The target is a DUF1573 domain-containing protein from Bacteroidota.

Target sequence: MKRIVIAAILMMGLFTLQAQDKATDNQEAAKKNGPEIKFKTTSHDYGEIYLHGDGTYKFEFTNEGNEPLILSKPRSSCGCTVPSWPKEPILPGESSEIKVTYNTHKAGSFNKSVTVYSNSKTVILRIKGKVIPKPEEALPEKPTSMGSAPLNDKK

Starting minibinder sequence: NNNGSHEEDEAMNRILDMIFDILVRIYRFLWRRRQKSSSKRMRRFLRRLMDIVTEMRRIVDDMSV

Predicted structure:
């Protein structure tokens, strides 16, 4: 009885040690179990961009894991879209990109997010910037001469 | 009303997400088996299965709103 119990405890302990060693060895061996998504950057500031201009930015990432990385459809906050994201599995060591587009139909500052889902960790990408009118679409430098409002036009 | 349509879209997307996760798990299983196989015929067969699963996953993605 005691010998069988001792043997069982030793076998359980060896199994536990083996599991711990595997986890440690995986990290130390630079091999990671499963996919691992790694973005070069997770936020982008467009600065100033023109109305109806190209509000697209590409977030580059790499699968630093040892198994295929598979993305699902990203979800974005109102006002931006993800027109292009890789539908093919991204193999270990391979890189790809997610395109995020902000709709630049109105002027103003923006700060939006995109949530990237995968069989790895969830990542939140952020974009910000300010949409401004194009110089060529702006009124003449001194529009006050043409349509001066009587009360609100203070020269 | 639009609220009913949005709720149906969200429910459909949840079901599609579940199917997507299953397909991802199957793909990973086939990939692991392929990495352990030394037979050229088996590796090619597993690659074909992985391609089929990938196409099914793309179809599921196209169905999501």
């Amino acid at each position: 009885m005691k010998r069988i119990v001792i043997a069982a405890i030793l076998m359980m302990g060896l199994f536990t040690l083996q599991a711990q060693d595997k986890a440690t060895d995986n990290q130390e061996a630079a091999k990671k179990n499963g996919p691992e998504i790694k973005f070069k950057t997770t936020s982008h500031d467009y600065g100033e961009i023109y109305l109806h201009g190209d509000g697209t930015y590409k977030f580059e990432f790499t699968n630093e894991g040892n198994e295929p990385l598979i993305l699902s459809k990203p979800r974005s906050s109102c006002g931006c879209t993800v027109p292009s994201w890789p539908k093919e599995p991204i193999l270990p060591g391979e890189s790809s990109e997610i395109k995020v587009t902000y709709n630049t139909h109105k002027a103003g500052s923006f700060n939006k997010s995109v949530t990237v889902y995968s069989n790895s960790k969830t990542v939140i990408l952020r974009i910000k910037g300010k949409v401004i009118p194009k110089p060529e679409e702006a009124l003449p430098e001194k529009p006050t001469s043409m349509g001066s409002a009587p009360l609100n036009d203070k020269k | 009303n639009n609220n009913g349509s949005h709720e149906e879209d969200e429910a459909m997307n949840r079901i599609l997400d579940m199917i997507f996760d299953i397909l991802v798990r199957i793909y990973r299983f086939l990939w692991r088996r392929r990495q352990k196989s030394s037979s050229k015929r088996m590796r090619r067969f597993l690659r074909r299965l992985m391609d089929i699963v990938t196409e099914m996953r793309r179809i599921v993605d196209d169905m999501s709103v």

All structures and outcomes here are computed predictions, and none has been tested by experiment.

The first step is W31A, in the binder's first helix, and the modelled interaction gets weaker. Trp31 lies against target Glu67, Pro68 and Pro92, whereas the alanine variant cannot be placed reliably on the target. Proline rings pack well against aromatic faces, and a methyl group probably covers too little of this surface.

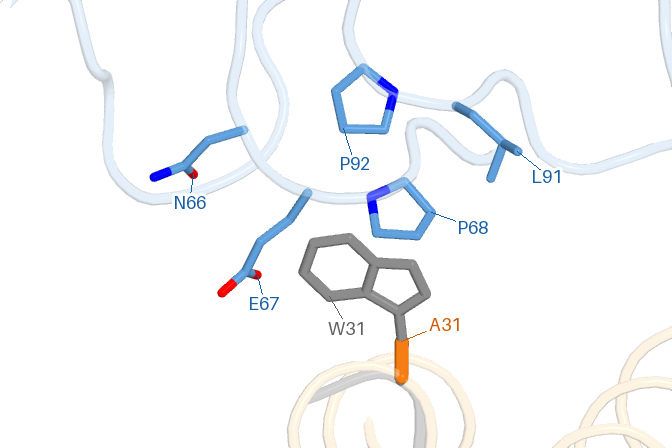
W31A, with the old side chain in gray, the new one in orange, and target residues including Glu67, Pro68 and Pro92 in blue. Here and below, any dashes link polar atoms that lie close in one sampled model; the description keeps to bonds found in a majority of the models.

V24Y, two turns earlier on the same helix, has a negative predicted effect. Val24 sits against target Ile70 and Asn119, and with tyrosine there is no dependable binding arrangement. The likely reading is that a phenol ring is too large for this space.

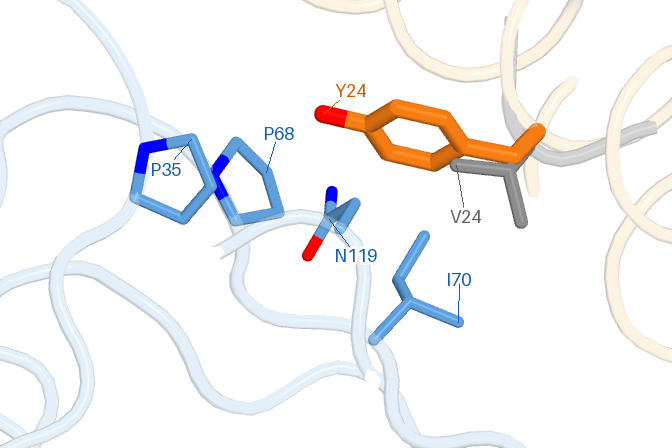
V24Y beside target Pro35, Pro68, Ile70 and Asn119.

With F20L, also in the first helix, the modelled interaction stays about the same. Phe20 touches target Ser72, while leucine finds no lasting partner, and the salt bridge from binder Arg58 to target Glu88 also goes. New contacts near the target's N-terminus complicate the comparison, but the phenyl ring seems to contribute little. The parent sequence, meaning the best so far, keeps Phe20.

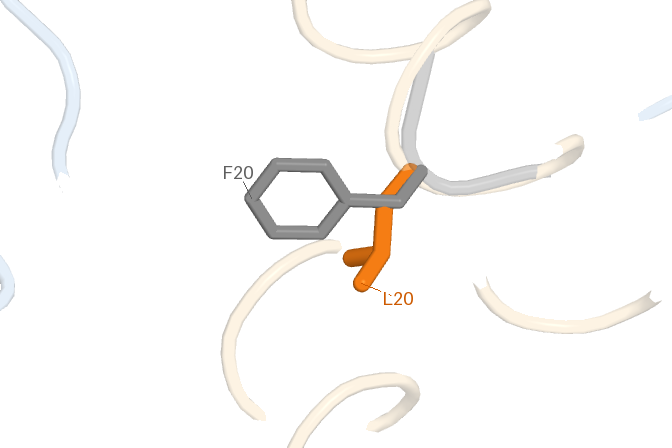
F20L, with no target residue near enough to be drawn.

The predicted effect of F29Y is neutral. Neither ring at this first-helix position makes sustained contact with the target, so the added hydroxyl presumably has nothing to offer, even though the binder shifts its placement. The substitution is not kept.

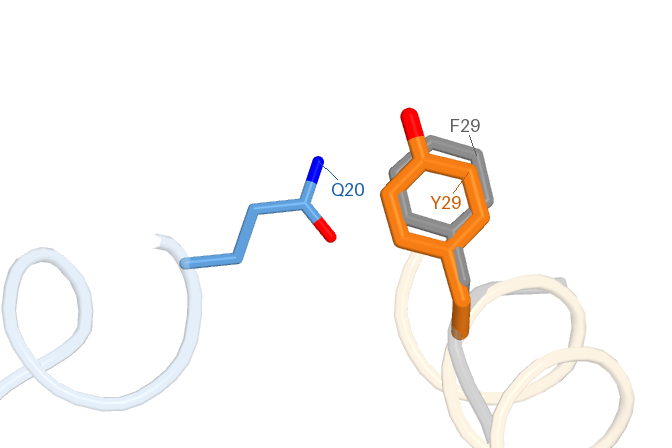
F29Y with target Gln20.

Y27F leaves the modelled interaction essentially unchanged. From the first helix, either ring rests on target Pro68, Ile70 and Pro89. This suggests that the nonpolar patch is served by the aromatic ring and has little use for the hydroxyl. Tyr27 stays.

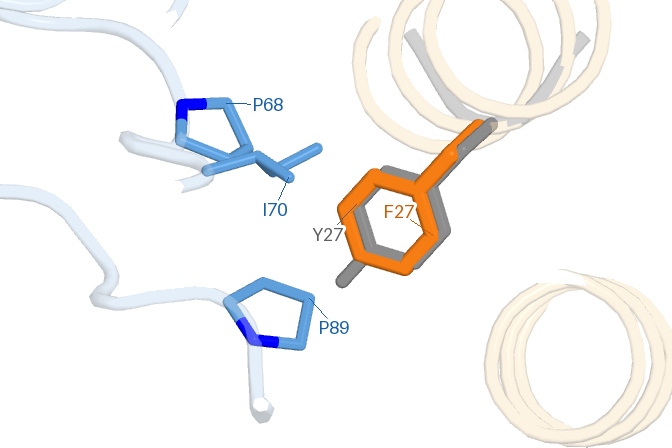
Y27F against target Pro68, Ile70 and Pro89.

Next door, R28Y weakens the modelled interaction. Arg28 forms a salt bridge with target Glu67, and the tyrosine variant has no well-defined position on the target. Either the lost charge or the rigid ring could be responsible, and this step cannot separate them.

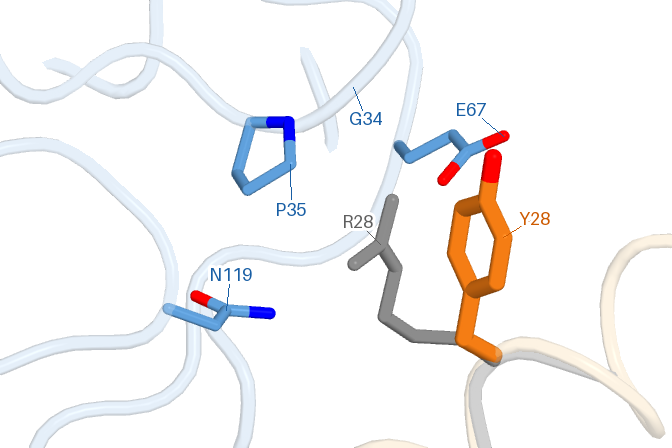
R28Y near target Pro35, Glu67 and Asn119.

In the second helix, R58K makes the modelled interaction much stronger. Arg58 leans on target Glu88 and pairs with its charge, and lysine does both while also lying against target Lys87. Its slimmer tip may fit this loop better, although so modest a change hardly explains the size of the gain, especially as binder Glu55 now approaches the like charge of target Glu88. Lys58 enters the parent sequence.

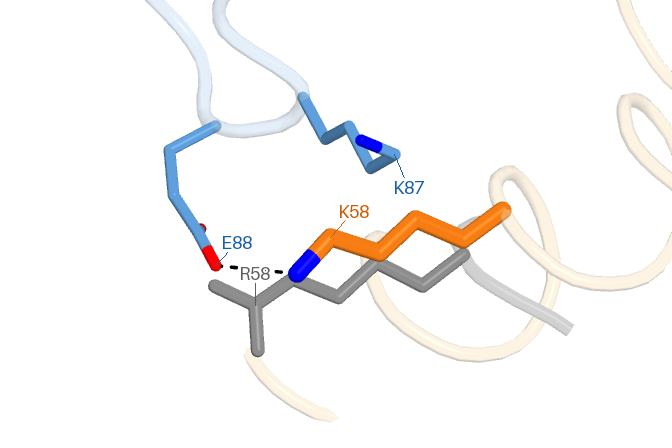
R58K beside target Lys87 and Glu88.

One turn earlier, T54I has a strongly negative predicted effect. Thr54 only grazes target Lys87, Glu88 and Pro89, while isoleucine settles against Pro89. Binder Arg57 also gains a hydrogen bond to the backbone of target Leu71, and binder Glu55 no longer sits close to target Glu88. All of this looks favorable, so the contacts do not account for the result. Threonine is retained.

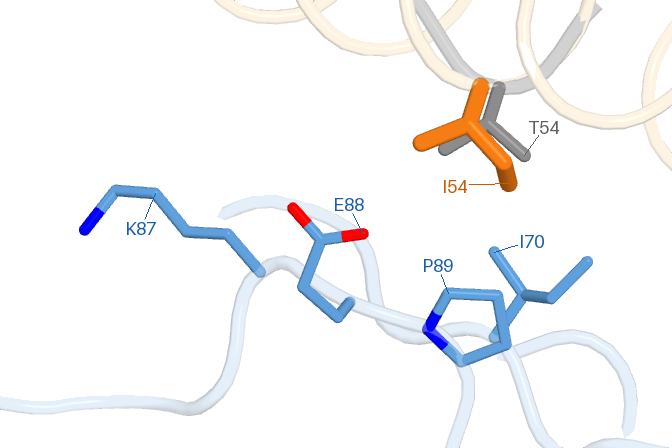
T54I with target Ile70, Lys87, Glu88 and Pro89.

D61Q, toward the end of the second helix, makes little difference to the modelled interaction. Both side chains touch target Ser72 and Lys73, but only aspartate hydrogen-bonds to the Lys73 backbone. That bond and the negative charge appear dispensable here, though the parent sequence keeps Asp61.

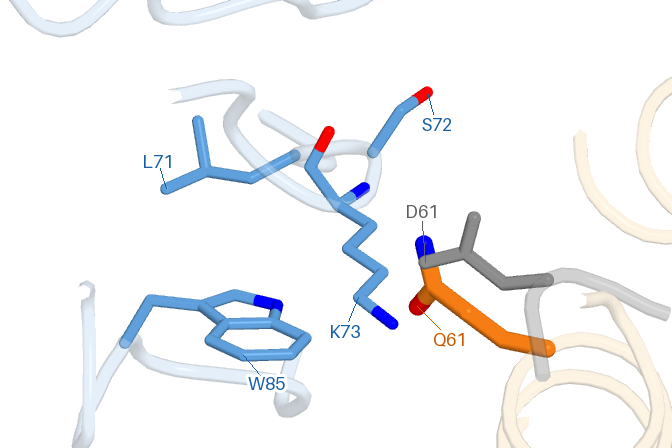
D61Q among target Leu71, Ser72, Lys73 and Trp85.

For the neighboring substitution D62W, the predicted effect is negative. Asp62 just brushes target Lys73, and tryptophan makes no persistent contact. An acid may simply suit the lysines on this edge of the target better than a large, unpartnered ring does.

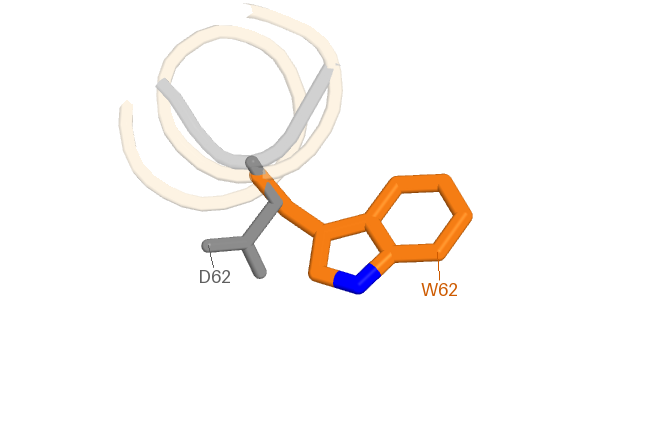
D62W, with no target residue within drawing distance.

Back in the first helix, F20W strengthens the modelled interaction. Where phenylalanine reaches only target Ser72, the indole spreads over Ile70, Leu71, Ser72, Ser118 and Asn119, and binder Asp61 picks up a contact with target Trp85. Spanning two target loops plausibly takes the larger ring system, which would also explain why leucine and phenylalanine fare alike. Trp20 is carried forward with Lys58.

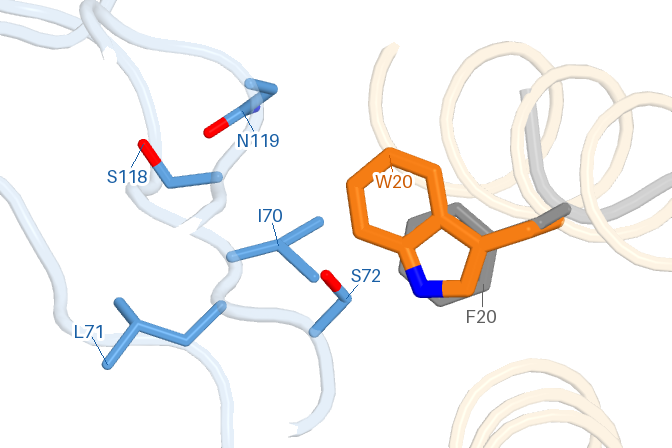
F20W with target Ile70, Leu71, Ser72, Ser118 and Asn119.

The step R28M has a positive predicted effect. Methionine gives up the salt bridge to target Glu67 and instead lies along Glu67 and Pro68. The binder shifts, and its Asp61 gains a hydrogen bond to the backbone of target Lys73. A charge at position 28 is evidently unnecessary, so the earlier tyrosine more likely suffers from its shape. Met28 joins the parent sequence.

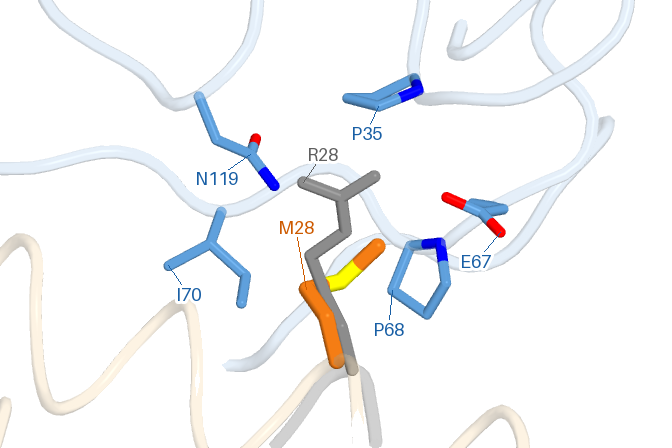
R28M with target residues including Glu67, Pro68 and Asn119.

With V24S, the modelled interaction gets much weaker. Serine still touches target Ile70 but loses valine's contact with Asn119. Binder Trp20 moves off target Ile70 and Ser118 toward Trp85, Lys87 and the Leu71 backbone, and binder Arg57 also leaves Ile70. Valine seems to organize a hydrophobic cluster around that isoleucine, which a small polar side chain cannot maintain.

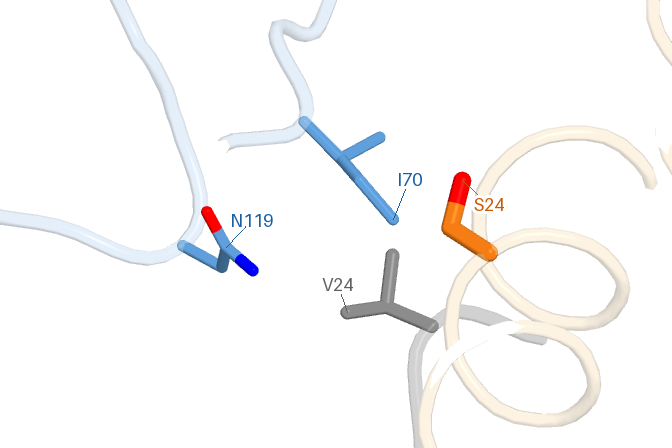
V24S beside target Ile70 and Asn119.

At the same position, the predicted effect of V24L is negative. Leucine meets target Ile70 and Asn119 as valine does, but binder Trp20 loses target Ser118 and binder Arg57 loses its hydrogen bond to the backbone of target Leu71. The longer side chain may nudge its neighbors out of place. Taken with tyrosine and serine, this points to a site that is both nonpolar and tight.

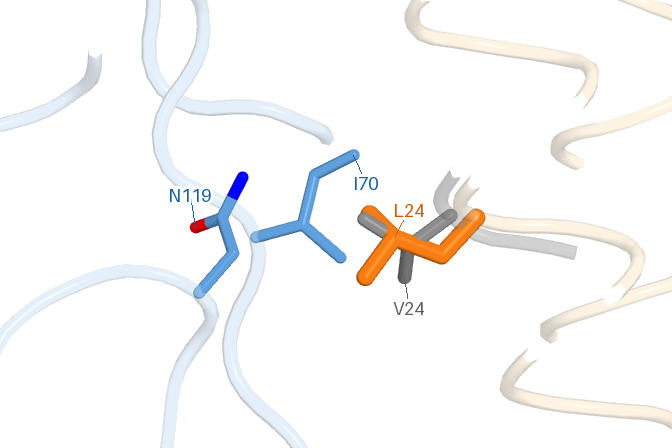
V24L beside target Ile70 and Asn119.

M28Y greatly weakens the modelled interaction. Tyrosine keeps methionine's contacts with target Glu67 and Pro68, reaches Asn119, and hydrogen-bonds to both Asn119 and the Pro68 backbone. However, the binder moves and picks up contacts near the target's N-terminus, while its Arg57 and Asp61 lose their hydrogen bonds to the target backbone at Leu71 and Lys73. Tyrosine has now fared worse than both arginine and methionine, perhaps because accommodating a stiff ring displaces the rest of the interface.

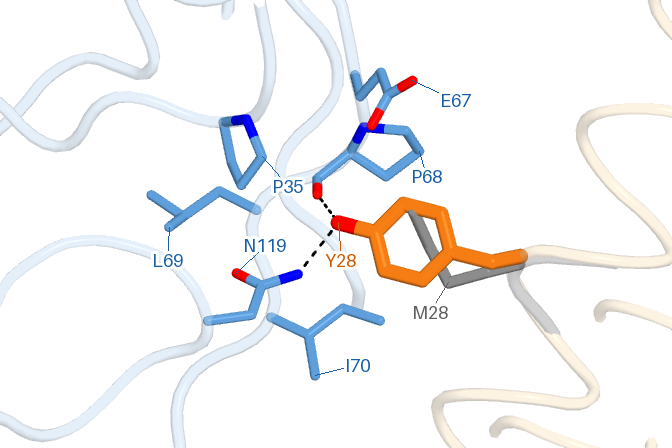
M28Y with target residues including Glu67, Pro68 and Asn119.

S64E, in the binder's C-terminal tail, is neutral in its predicted effect. Serine only skims target Lys73 and Arg75, whereas glutamate forms a salt bridge with Arg75 and hydrogen-bonds to Lys73 through its own backbone. Exposed polar contacts on a mobile tail often yield little net benefit, which may be the case here. Ser64 remains.

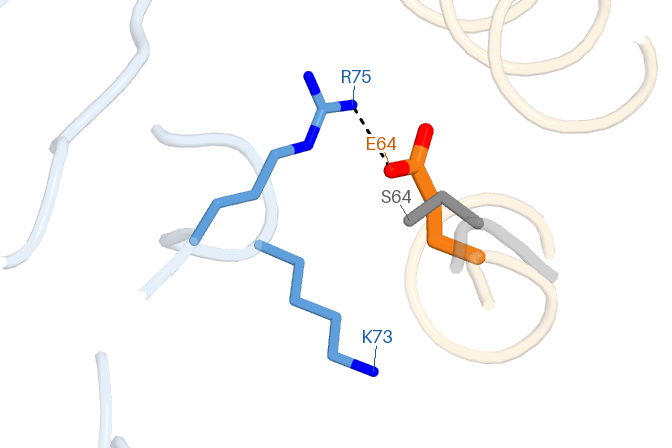
S64E near target Lys73 and Arg75.

The substitution W31K leaves the modelled interaction far weaker. In the parent sequence Trp31 covers target Glu67 and Pro68, and with lysine the binder's placement becomes uncertain. Lysine could in principle pair with that glutamate, but this result and the alanine one both suggest that the broad indole face is what matters.

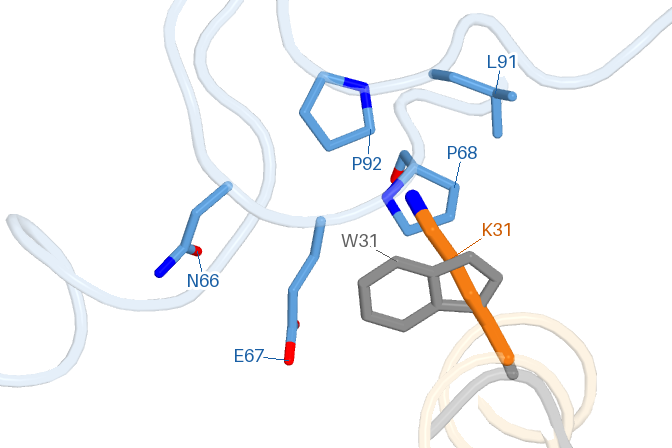
W31K with target residues including Glu67, Pro68 and Pro92.

The best design of the series is F20W+R28M+R58K. Its modelled interaction is much stronger than that of the starting sequence, and its interface is predicted with confidence.

Final sequence: NNNGSHEEDEAMNRILDMIWDILVRIYMFLWRRRQKSSSKRMRRFLRRLMDIVTEMRKIVDDMSV

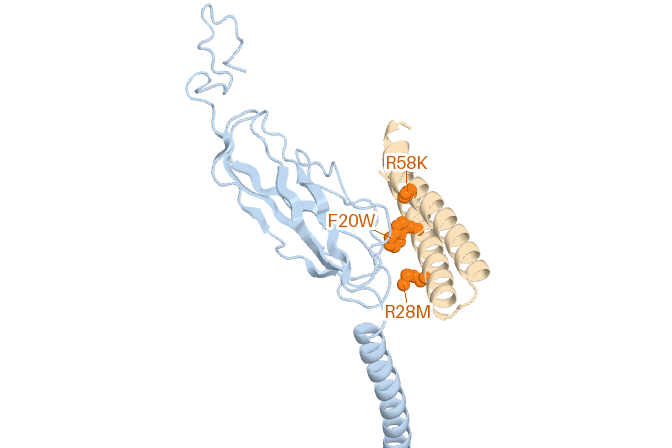
The whole final complex, with the target in pale blue, the binder in pale orange and the side chains of F20W+R28M+R58K as orange spheres.

The predictions favor a binder whose first helix lays a closely fitted nonpolar face over the target loops around Pro68 and Ile70. Tryptophan at binder position 20 spans target Ile70 to Ser72 and reaches Ser118, and a compact valine at 24 fits against target Ile70 and Asn119. Binder position 27 takes either tyrosine or phenylalanine, while a flexible methionine at 28 and a tryptophan at 31 cover target Glu67 and Pro68.

Polar contacts surround this face. Lysine is strongly preferred to arginine at binder position 58, beside target Lys87 and Glu88. Binder Arg32 pairs with target Glu67, and binder Arg57 hydrogen-bonds to the target backbone at Leu71 and Lys87, though neither arginine is varied here. Binder Asp62, which pairs with target Lys87 in the final model, does better than tryptophan, while the substitutions at 61 and 64 change little.

On the binder, the predictions argue against a larger or polar side chain at 24, tyrosine at 28, giving up the indole at 31, and isoleucine at 54. They favor side chains that fit their own site while leaving the neighboring contacts in place.